Our starting design was a 68-residue helical minibinder, set against a DUF2283 domain-containing protein from a Chloroflexota bacterium. All structures here were computed, and every gain or loss in binding reflects how a model rated the interface, with nothing measured.

Target sequence: MMVRYDREADAAYVYVSGPIPDGGVAYTEDVSVRGYYERGIDYDAEDRILGYEFLNVSRGVDLSDLPHRDELATLFAERGIRVLGGVEGA

Starting design: SRRERLQRLLAEFQRLRASNPSIEQIKAARERFFEVMSEEGLKPELDFDNPKFTLRAMIQYLKRVLAQ

Here is the predicted structure of the unmutated complex.
Amino acid sequence: MMVRYDREADAAYVYVSGPIPDGGVAYTEDVSVRGYYERGIDYDAEDRILGYEFLNVSRGVDLSDLPHRDELATLFAERGIRVLGGVEGA
Amino acid sequence: SRRERLQRLLAEFQRLRASNPSIEQIKAARERFFEVMSEEGLKPELDFDNPKFTLRAMIQYLKRVLAQ
Repeated sequence: MMVRYDREADAAYVYVSGPIPDGGVAYTEDVSVRGYYERGIDYDAEDRILGYEFLNVSRGVDLSDLPHRDELATLFAERGIRVLGGVEGA
Repeated sequence: SRRERLQRLLAEFQRLRASNPSIEQIKAARERFFEVMSEEGLKPELDFDNPKFTLRAMIQYLKRVLAQ
């Protein structure tokens, strides 16, 4: 699992297994929290998770209810990206 | 001017996103974005493997650069 983070754009993308081939993302599920913790899940045609999208990363990232929450938290901690401490339903 | 060029690019990308663009339209916009960035001496690292997300990131990048 790998993250690309552009601090100026305030945008991060997490690759679950590795690079995504051209056209590999079949659809994206919007899982934003309260309309402004902007996050999305990218899937392939077999409904497998390919990656995670985050905007406004400098506000802290909400990882609640995401399938790879614990792995994402570890990855973001290693990169100095602040993870919001909220529990489900916060 | 540089600012005016970036403002026009931002407006173009906002209209493109609102039009529910094809993947090929987004790829063309991405090529144009990085060409303009290179000419203006800007070095964004927001080239992601999801074209639709890259378009959102390009818009946010332009907004933030113009706010400086």

The binder sat on the target's strands and neighbouring loops, mostly using its third helix and the loop before it. From that loop, Phe48 lay against the target's Arg4, Ala11 and Tyr13, Asp49 reached Tyr15 and Ile20, and Asn50 hydrogen-bonded to Asp42 and Glu53.

On the helix, Phe53 nestled among the target's Ala12, Tyr13, Glu53, Phe54 and Leu55. The binder's Arg56 formed salt bridges with the target's Glu38 and Glu53, while its Gln60, Tyr61 and Arg64 met the target's stretch from Glu8 to Asp10. Each candidate was compared with the best design so far, which we will call the parent.

## Candidate 1

F48L with R56W was predicted to be severely damaging. The model could no longer place the binder reliably, so we have only the old contacts to reason from. Leucine removed the ring that lay on the target's Tyr13, and tryptophan removed a positive charge facing two target glutamates. Either could have mattered.

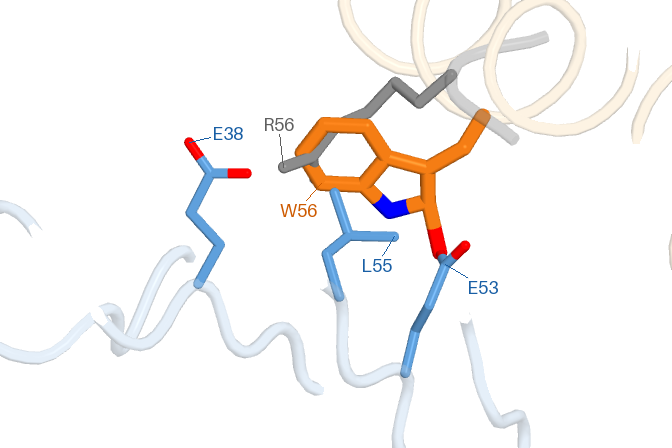
R56W is shown near the target's Glu38, Glu53 and Leu55, with the old side chain gray, the new one orange and target residues blue. Throughout, dashed lines are the polar contacts of just the one model drawn; the text goes by what most predictions agree on, which may be fewer bonds.

## Candidate 2

P44K and A57P together scored far below the parent, again without a dependable pose. Loop residue Pro44 had only grazed the target's Asp6, and Ala57 its Ala9 and Ala11. Little direct contact was at stake, but proline lacks the backbone hydrogen a helix needs and may have distorted the third helix.

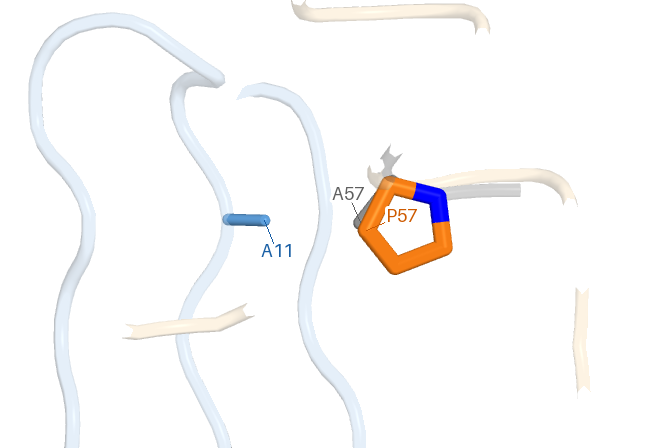
A57P is shown by the target's Ala11, with the variant laid onto the earlier pose.

## Candidate 3

Combining R56Y with R64F was expected to reduce affinity sharply, and the placement was uncertain. Both arginines had formed salt bridges, Arg64 with the target's Asp10. Two neutral rings plausibly suited this acidic surface less well, though we cannot divide the blame.

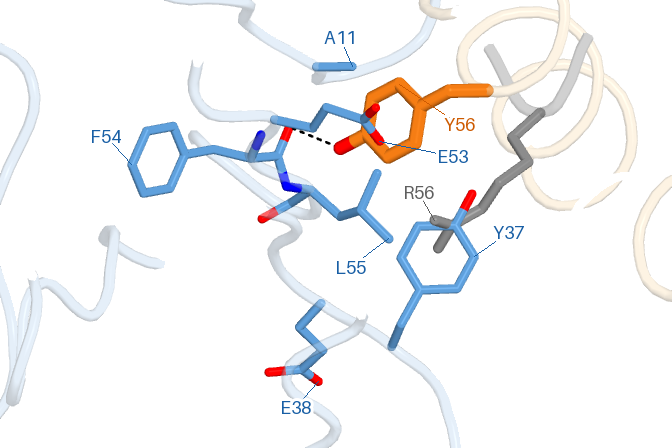
R56Y is shown with the target's Ala11, Tyr37, Glu38, Glu53, Phe54 and Leu55.

## Candidate 4

With N50Y and R64Y, the score fell far below the parent's. The binder adopted a different pose, in which Tyr50 hydrogen-bonded to the target's Asp30 instead of Asp42 and Glu53, and Tyr64 found no lasting partner. Perhaps tyrosine was too large for the asparagine's site.

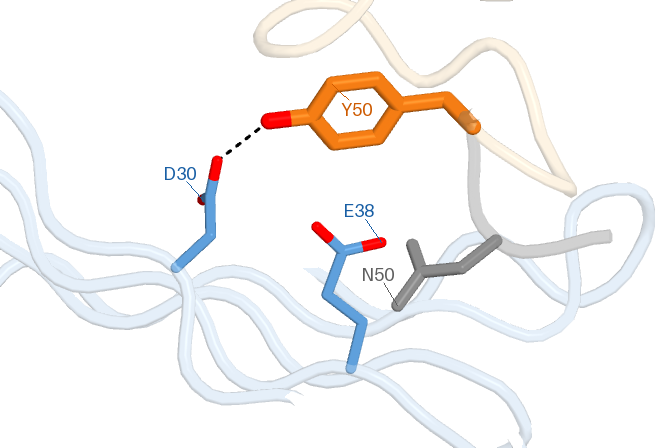
N50Y is shown with the target's Asp30 and Glu38, the old binder laid onto the new pose.

## Candidate 5

R17K plus A57V was predicted to be advantageous. Position 17, in the first helix, stayed out of contact. Valine settled onto the target's Ala11, which alanine had only brushed, suggesting that a little more nonpolar bulk filled a gap. Nearby, the binder's Asp47 gained a salt bridge with the target's Arg4, and Arg56 traded its bridge to Glu53 for packing on Tyr37. Both changes were carried forward.

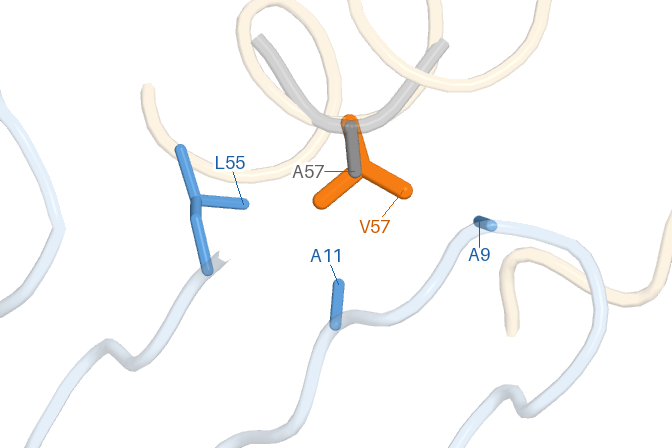
A57V is shown with the target's Ala9, Ala11 and Leu55.

## Candidate 6

The pair D49P and K52H scored above the new parent. Proline gave up the aspartate's hydrogen bonds but lay against the target's Tyr13 as well as Tyr15 and Ile20. Its nonpolar ring probably suited that patch and may have stiffened the loop. Position 52, on the third helix, had no stable contact before or after. Although the binder's Asp47 lost its salt bridge, this became the parent.

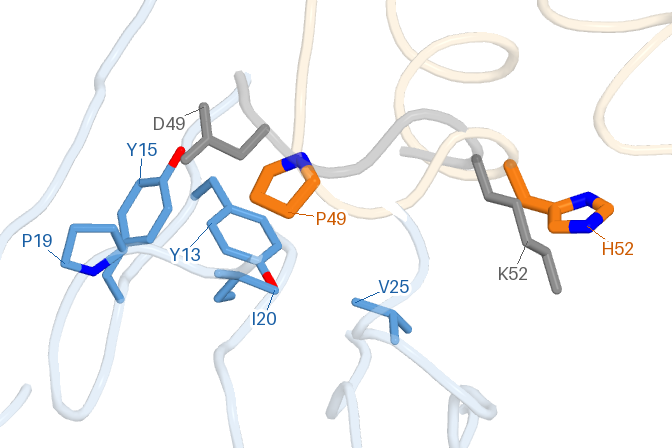
D49P and K52H are shown with the target's Tyr13, Tyr15, Pro19, Ile20 and Val25.

## Candidate 7

F48Y together with Y61E was expected to reduce affinity. Tyr48 kept the phenylalanine's contacts with the target's Arg4 and Tyr13. Glu61 still rested on the target's Glu8 and Ala9, but brought negative charge close to Asp6 and Glu8. Repulsion is the more apparent explanation, although neither change was tested alone.

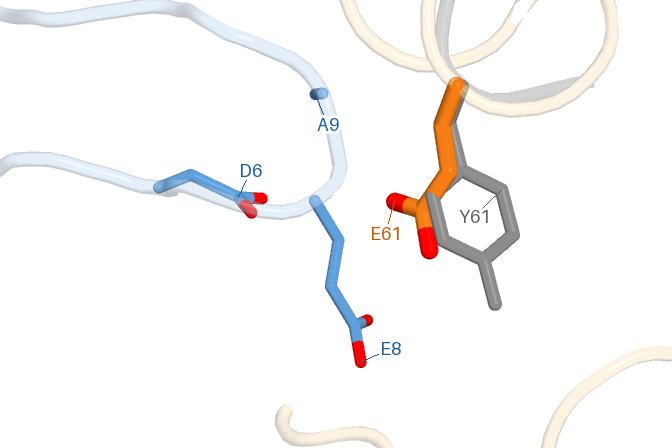
Y61E is shown with the target's Asp6, Glu8 and Ala9.

## Candidate 8

L46Y and R64E were predicted to be tolerated, scoring about level with the parent, which stayed. In the loop, Tyr46 kept leucine's packing on the target's Asp6 and added a hydrogen bond. Glu64 lost arginine's bonds to the target's Glu8 backbone and Asp10, and faced Asp10 with like charge. The effects may have cancelled, or Arg64 may have mattered less than its contacts suggested.

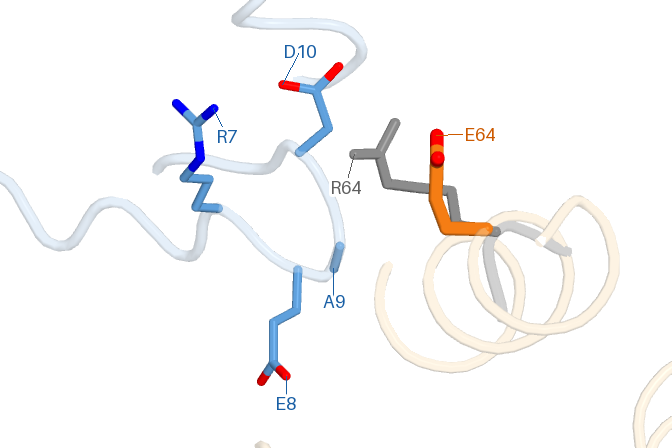
R64E is shown with the target's Arg7, Glu8, Ala9 and Asp10.

## Candidate 9

A large drop in predicted affinity followed P49V and R56L. Valine retained the target's Tyr15 and Ile20 but lost Tyr13, while leucine retained Tyr37 but lost Leu55. These modest losses hardly explain so steep a fall. Leucine also removed positive charge near the target's acidic residues, as the earlier changes to Arg56 had.

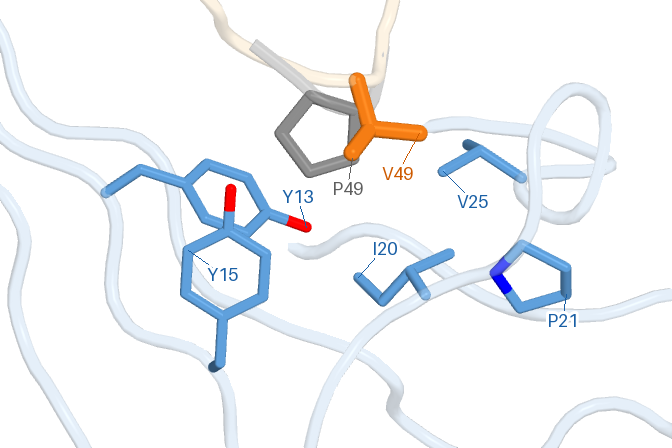
P49V is shown with the target's Tyr13, Tyr15, Ile20, Pro21 and Val25.

## Candidate 10

R30E with F34Y was expected to enhance affinity. Both positions lay in the second helix, and neither held a steady contact with the target before or after. The binder's Asp47 regained its salt bridge with the target's Arg4, so the effect may have been indirect, but the contacts do not reveal how. The pair was kept in the new parent.

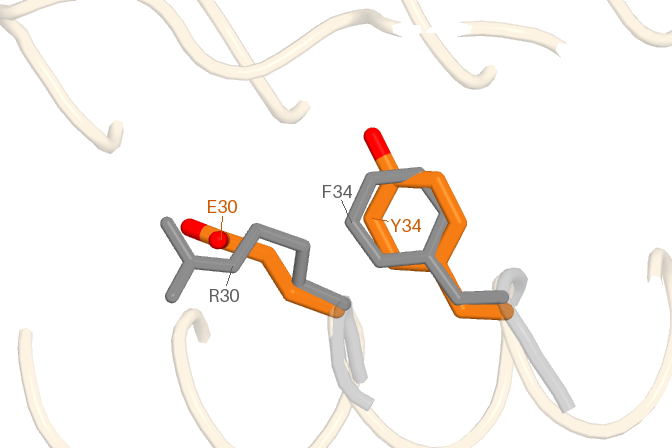
R30E and F34Y are shown, with no target residue close enough to draw.

## Candidate 11

E45Y and N50V scored below that parent. In the loop, Tyr45 packed on the target's Arg4 and bonded to it through the backbone, where glutamate had scarcely touched, but the Asp47 salt bridge disappeared. Val50 kept only the target's Val25, giving up asparagine's hydrogen bonds to Thr28, Asp42 and Glu53. Losing that polar network probably outweighed the new packing.

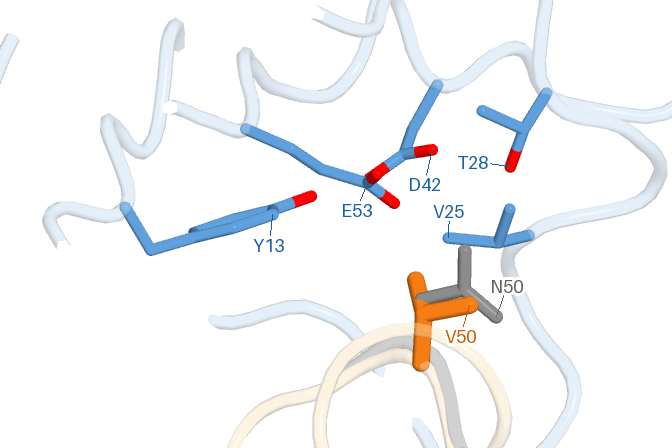
N50V is shown with the target's Tyr13, Val25, Thr28, Asp42 and Glu53.

## Candidate 12

For D47E with R64I, the prediction was essentially unchanged, and the parent remained. Glu47 kept the backbone hydrogen bond to the target's Arg4 but lost the salt bridge. Ile64 touched only the target's Ala9, without arginine's polar contacts. Two salt bridges thus went at no evident cost, suggesting that neither was essential.

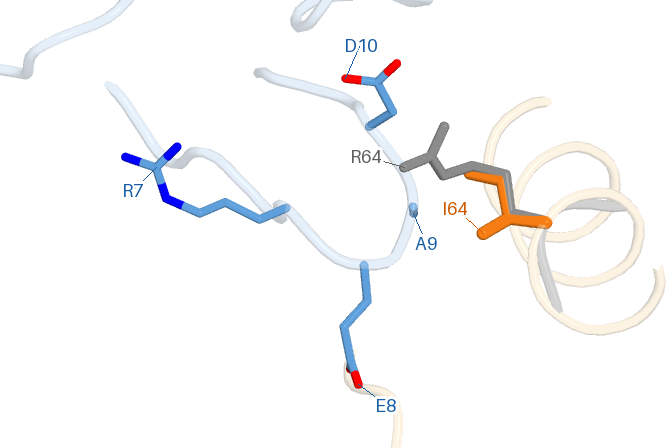
R64I is shown with the target's Arg7, Glu8, Ala9 and Asp10.

## Candidate 13

P49Q plus Q60N was predicted to be damaging. Gln49 retained only the target's Ile20, leaving both tyrosines that proline had covered. Gln60 had hydrogen-bonded to the backbone of the target's Ala9 and Asp10; the shorter asparagine kept Ala9 but exchanged Asp10 for the target's Asn56. Lost packing and shorter reach could each have contributed.

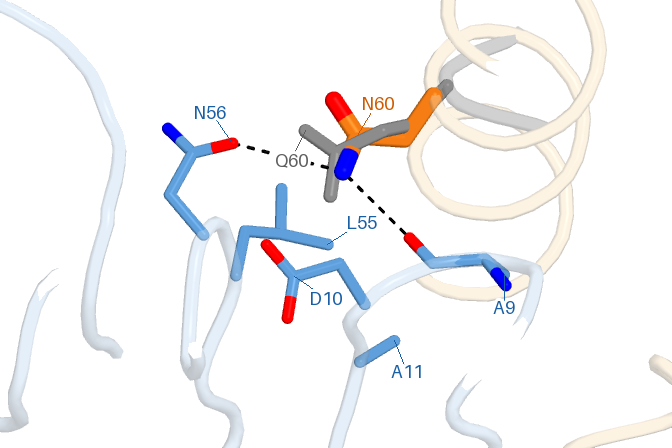
Q60N is shown with the target's Ala9, Asp10, Ala11, Leu55 and Asn56.

## Candidate 14

D47A and Q60V also scored below the parent. Ala47 kept its backbone bond to the target's Arg4 without the salt bridge, a loss tolerated in candidate 12. That points tentatively to Val60, which merely packed on the target's Ala9, unable to hydrogen-bond as glutamine had and no longer touching Leu55.

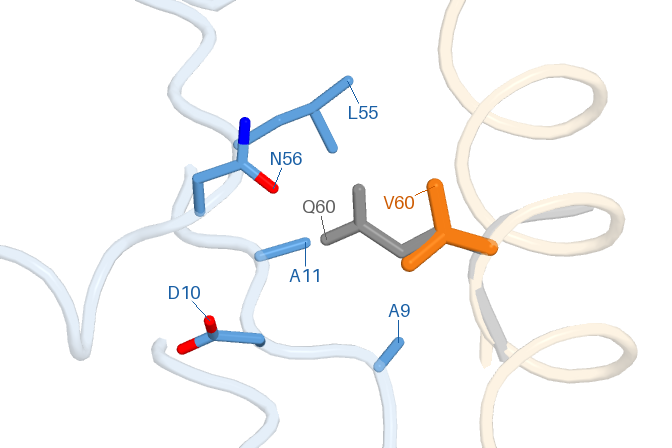
Q60V is shown with the target's Ala9, Asp10, Ala11, Leu55 and Asn56.

## Candidate 15

V57Y with R64Y was expected to reduce affinity. Tyr57 reached the target's Asp6 and Ala9, hydrogen-bonding to Asp6, but gave up valine's seat on Ala11. Tyr64 replaced arginine's contacts with packing on the target's Glu8. Since position 64 had accepted other changes, excess bulk at 57 is a reasonable suspect, though no candidate with a ring at 64 fared well either.

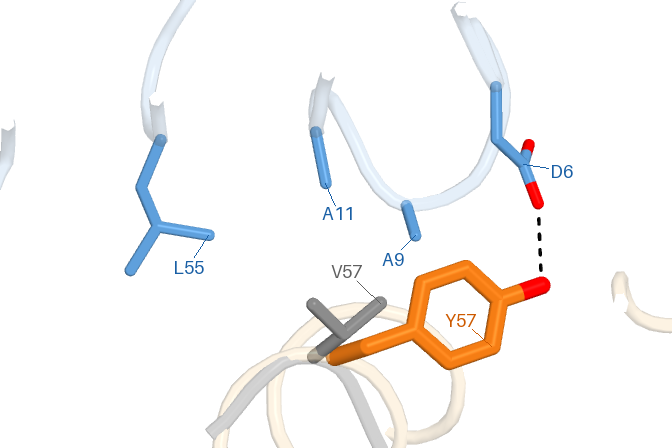
V57Y is shown with the target's Asp6, Ala9, Ala11 and Leu55.

## Candidate 16

Pairing N50V with V57E was predicted to be highly damaging, and no trustworthy pose emerged. Valine could not supply Asn50's hydrogen bonds, and glutamate put a charge where the binder had packed on the target's Ala11. N50V had accompanied a smaller fall in candidate 11, so Glu57 probably added to the harm.

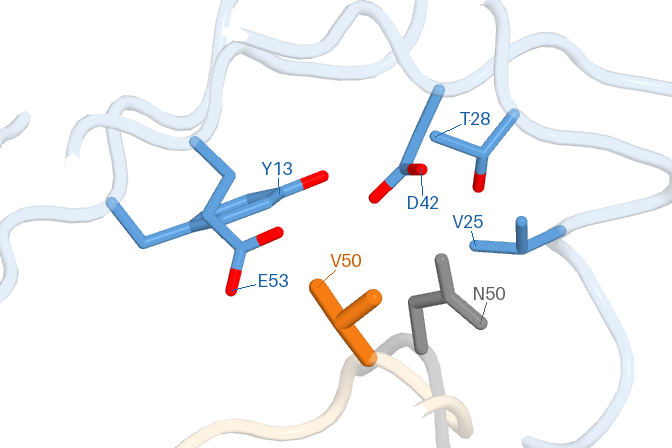
N50V is shown with the target's Tyr13, Val25, Thr28, Asp42 and Glu53.

## Candidate 17

F48L and N50Y scored far below the parent. Leu48 only skimmed the target's Tyr13 and Tyr15, where phenylalanine had rested on Arg4 and Tyr13. Tyr50 touched the target's Val25 but made none of asparagine's hydrogen bonds. The loop apparently lost its aromatic and polar anchors together.

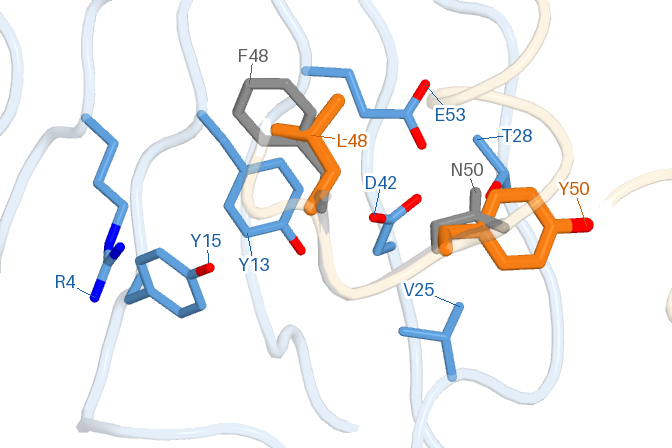
N50Y and F48L are shown with the target's Arg4, Tyr13, Tyr15, Val25, Thr28, Asp42 and Glu53.

## Candidate 18

K17R and P49D, both returns to starting residues, were predicted to be damaging. Position 17 again made no lasting contact. Asp49 hydrogen-bonded to the target's Tyr15 and touched Ile20, but lost proline's packing on both tyrosines, supporting the idea that proline fitted this patch better.

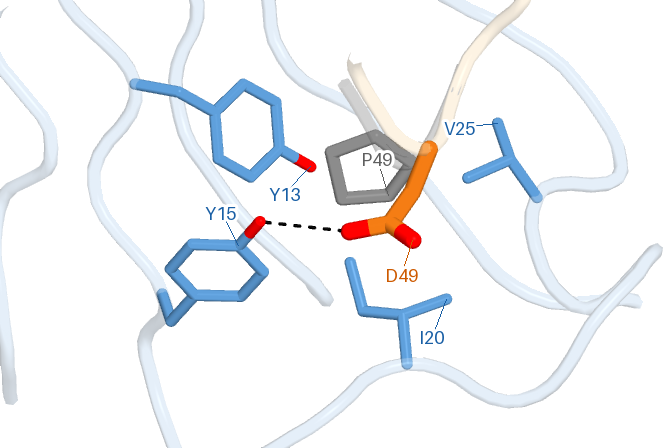
P49D is shown with the target's Tyr13, Tyr15, Ile20 and Val25.

## The resulting design

The best design overall was candidate 10, carrying R17K, R30E, F34Y, D49P, K52H and A57V. It scored far above the start, and its interface was predicted with confidence.

Final design: SRRERLQRLLAEFQRLKASNPSIEQIKAAEERFYEVMSEEGLKPELDFPNPHFTLRVMIQYLKRVLAQ

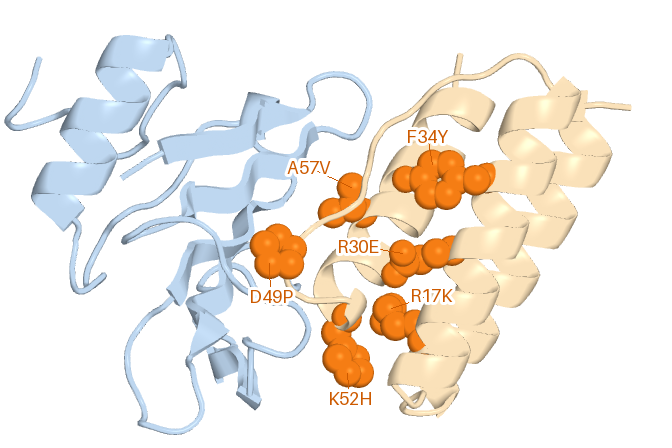
The whole final complex is shown, with the target pale blue, the binder pale orange and side chains that differ from the start as orange spheres.

What did this target want? Changes always came in pairs, so single-position preferences remain inferences. In the binder's loop, the predictions favored phenylalanine at 48 against the target's Arg4 and Tyr13, proline at 49 against Tyr13, Tyr15 and Ile20, and a small polar asparagine at 50, bonding to Thr28, Asp42 and Glu53.

On the third helix, Phe53 sat centrally throughout the retained designs but was never varied. The predictions favored arginine at 56 by the target's Tyr37 and Leu55, a compact nonpolar valine at 57 on Ala11, glutamine at 60 reaching the Ala9 and Asp10 backbone, and tyrosine at 61 over Glu8 and Ala9. Positions 46, 47 and 64 appeared more forgiving.

The predictions argued against shrinking Phe48, replacing Asn50 with valine or tyrosine, removing Arg56, putting proline, bulk or negative charge at 57, placing a ring at 64, and pointing an acidic side chain from 61 toward the target's Asp6 and Glu8.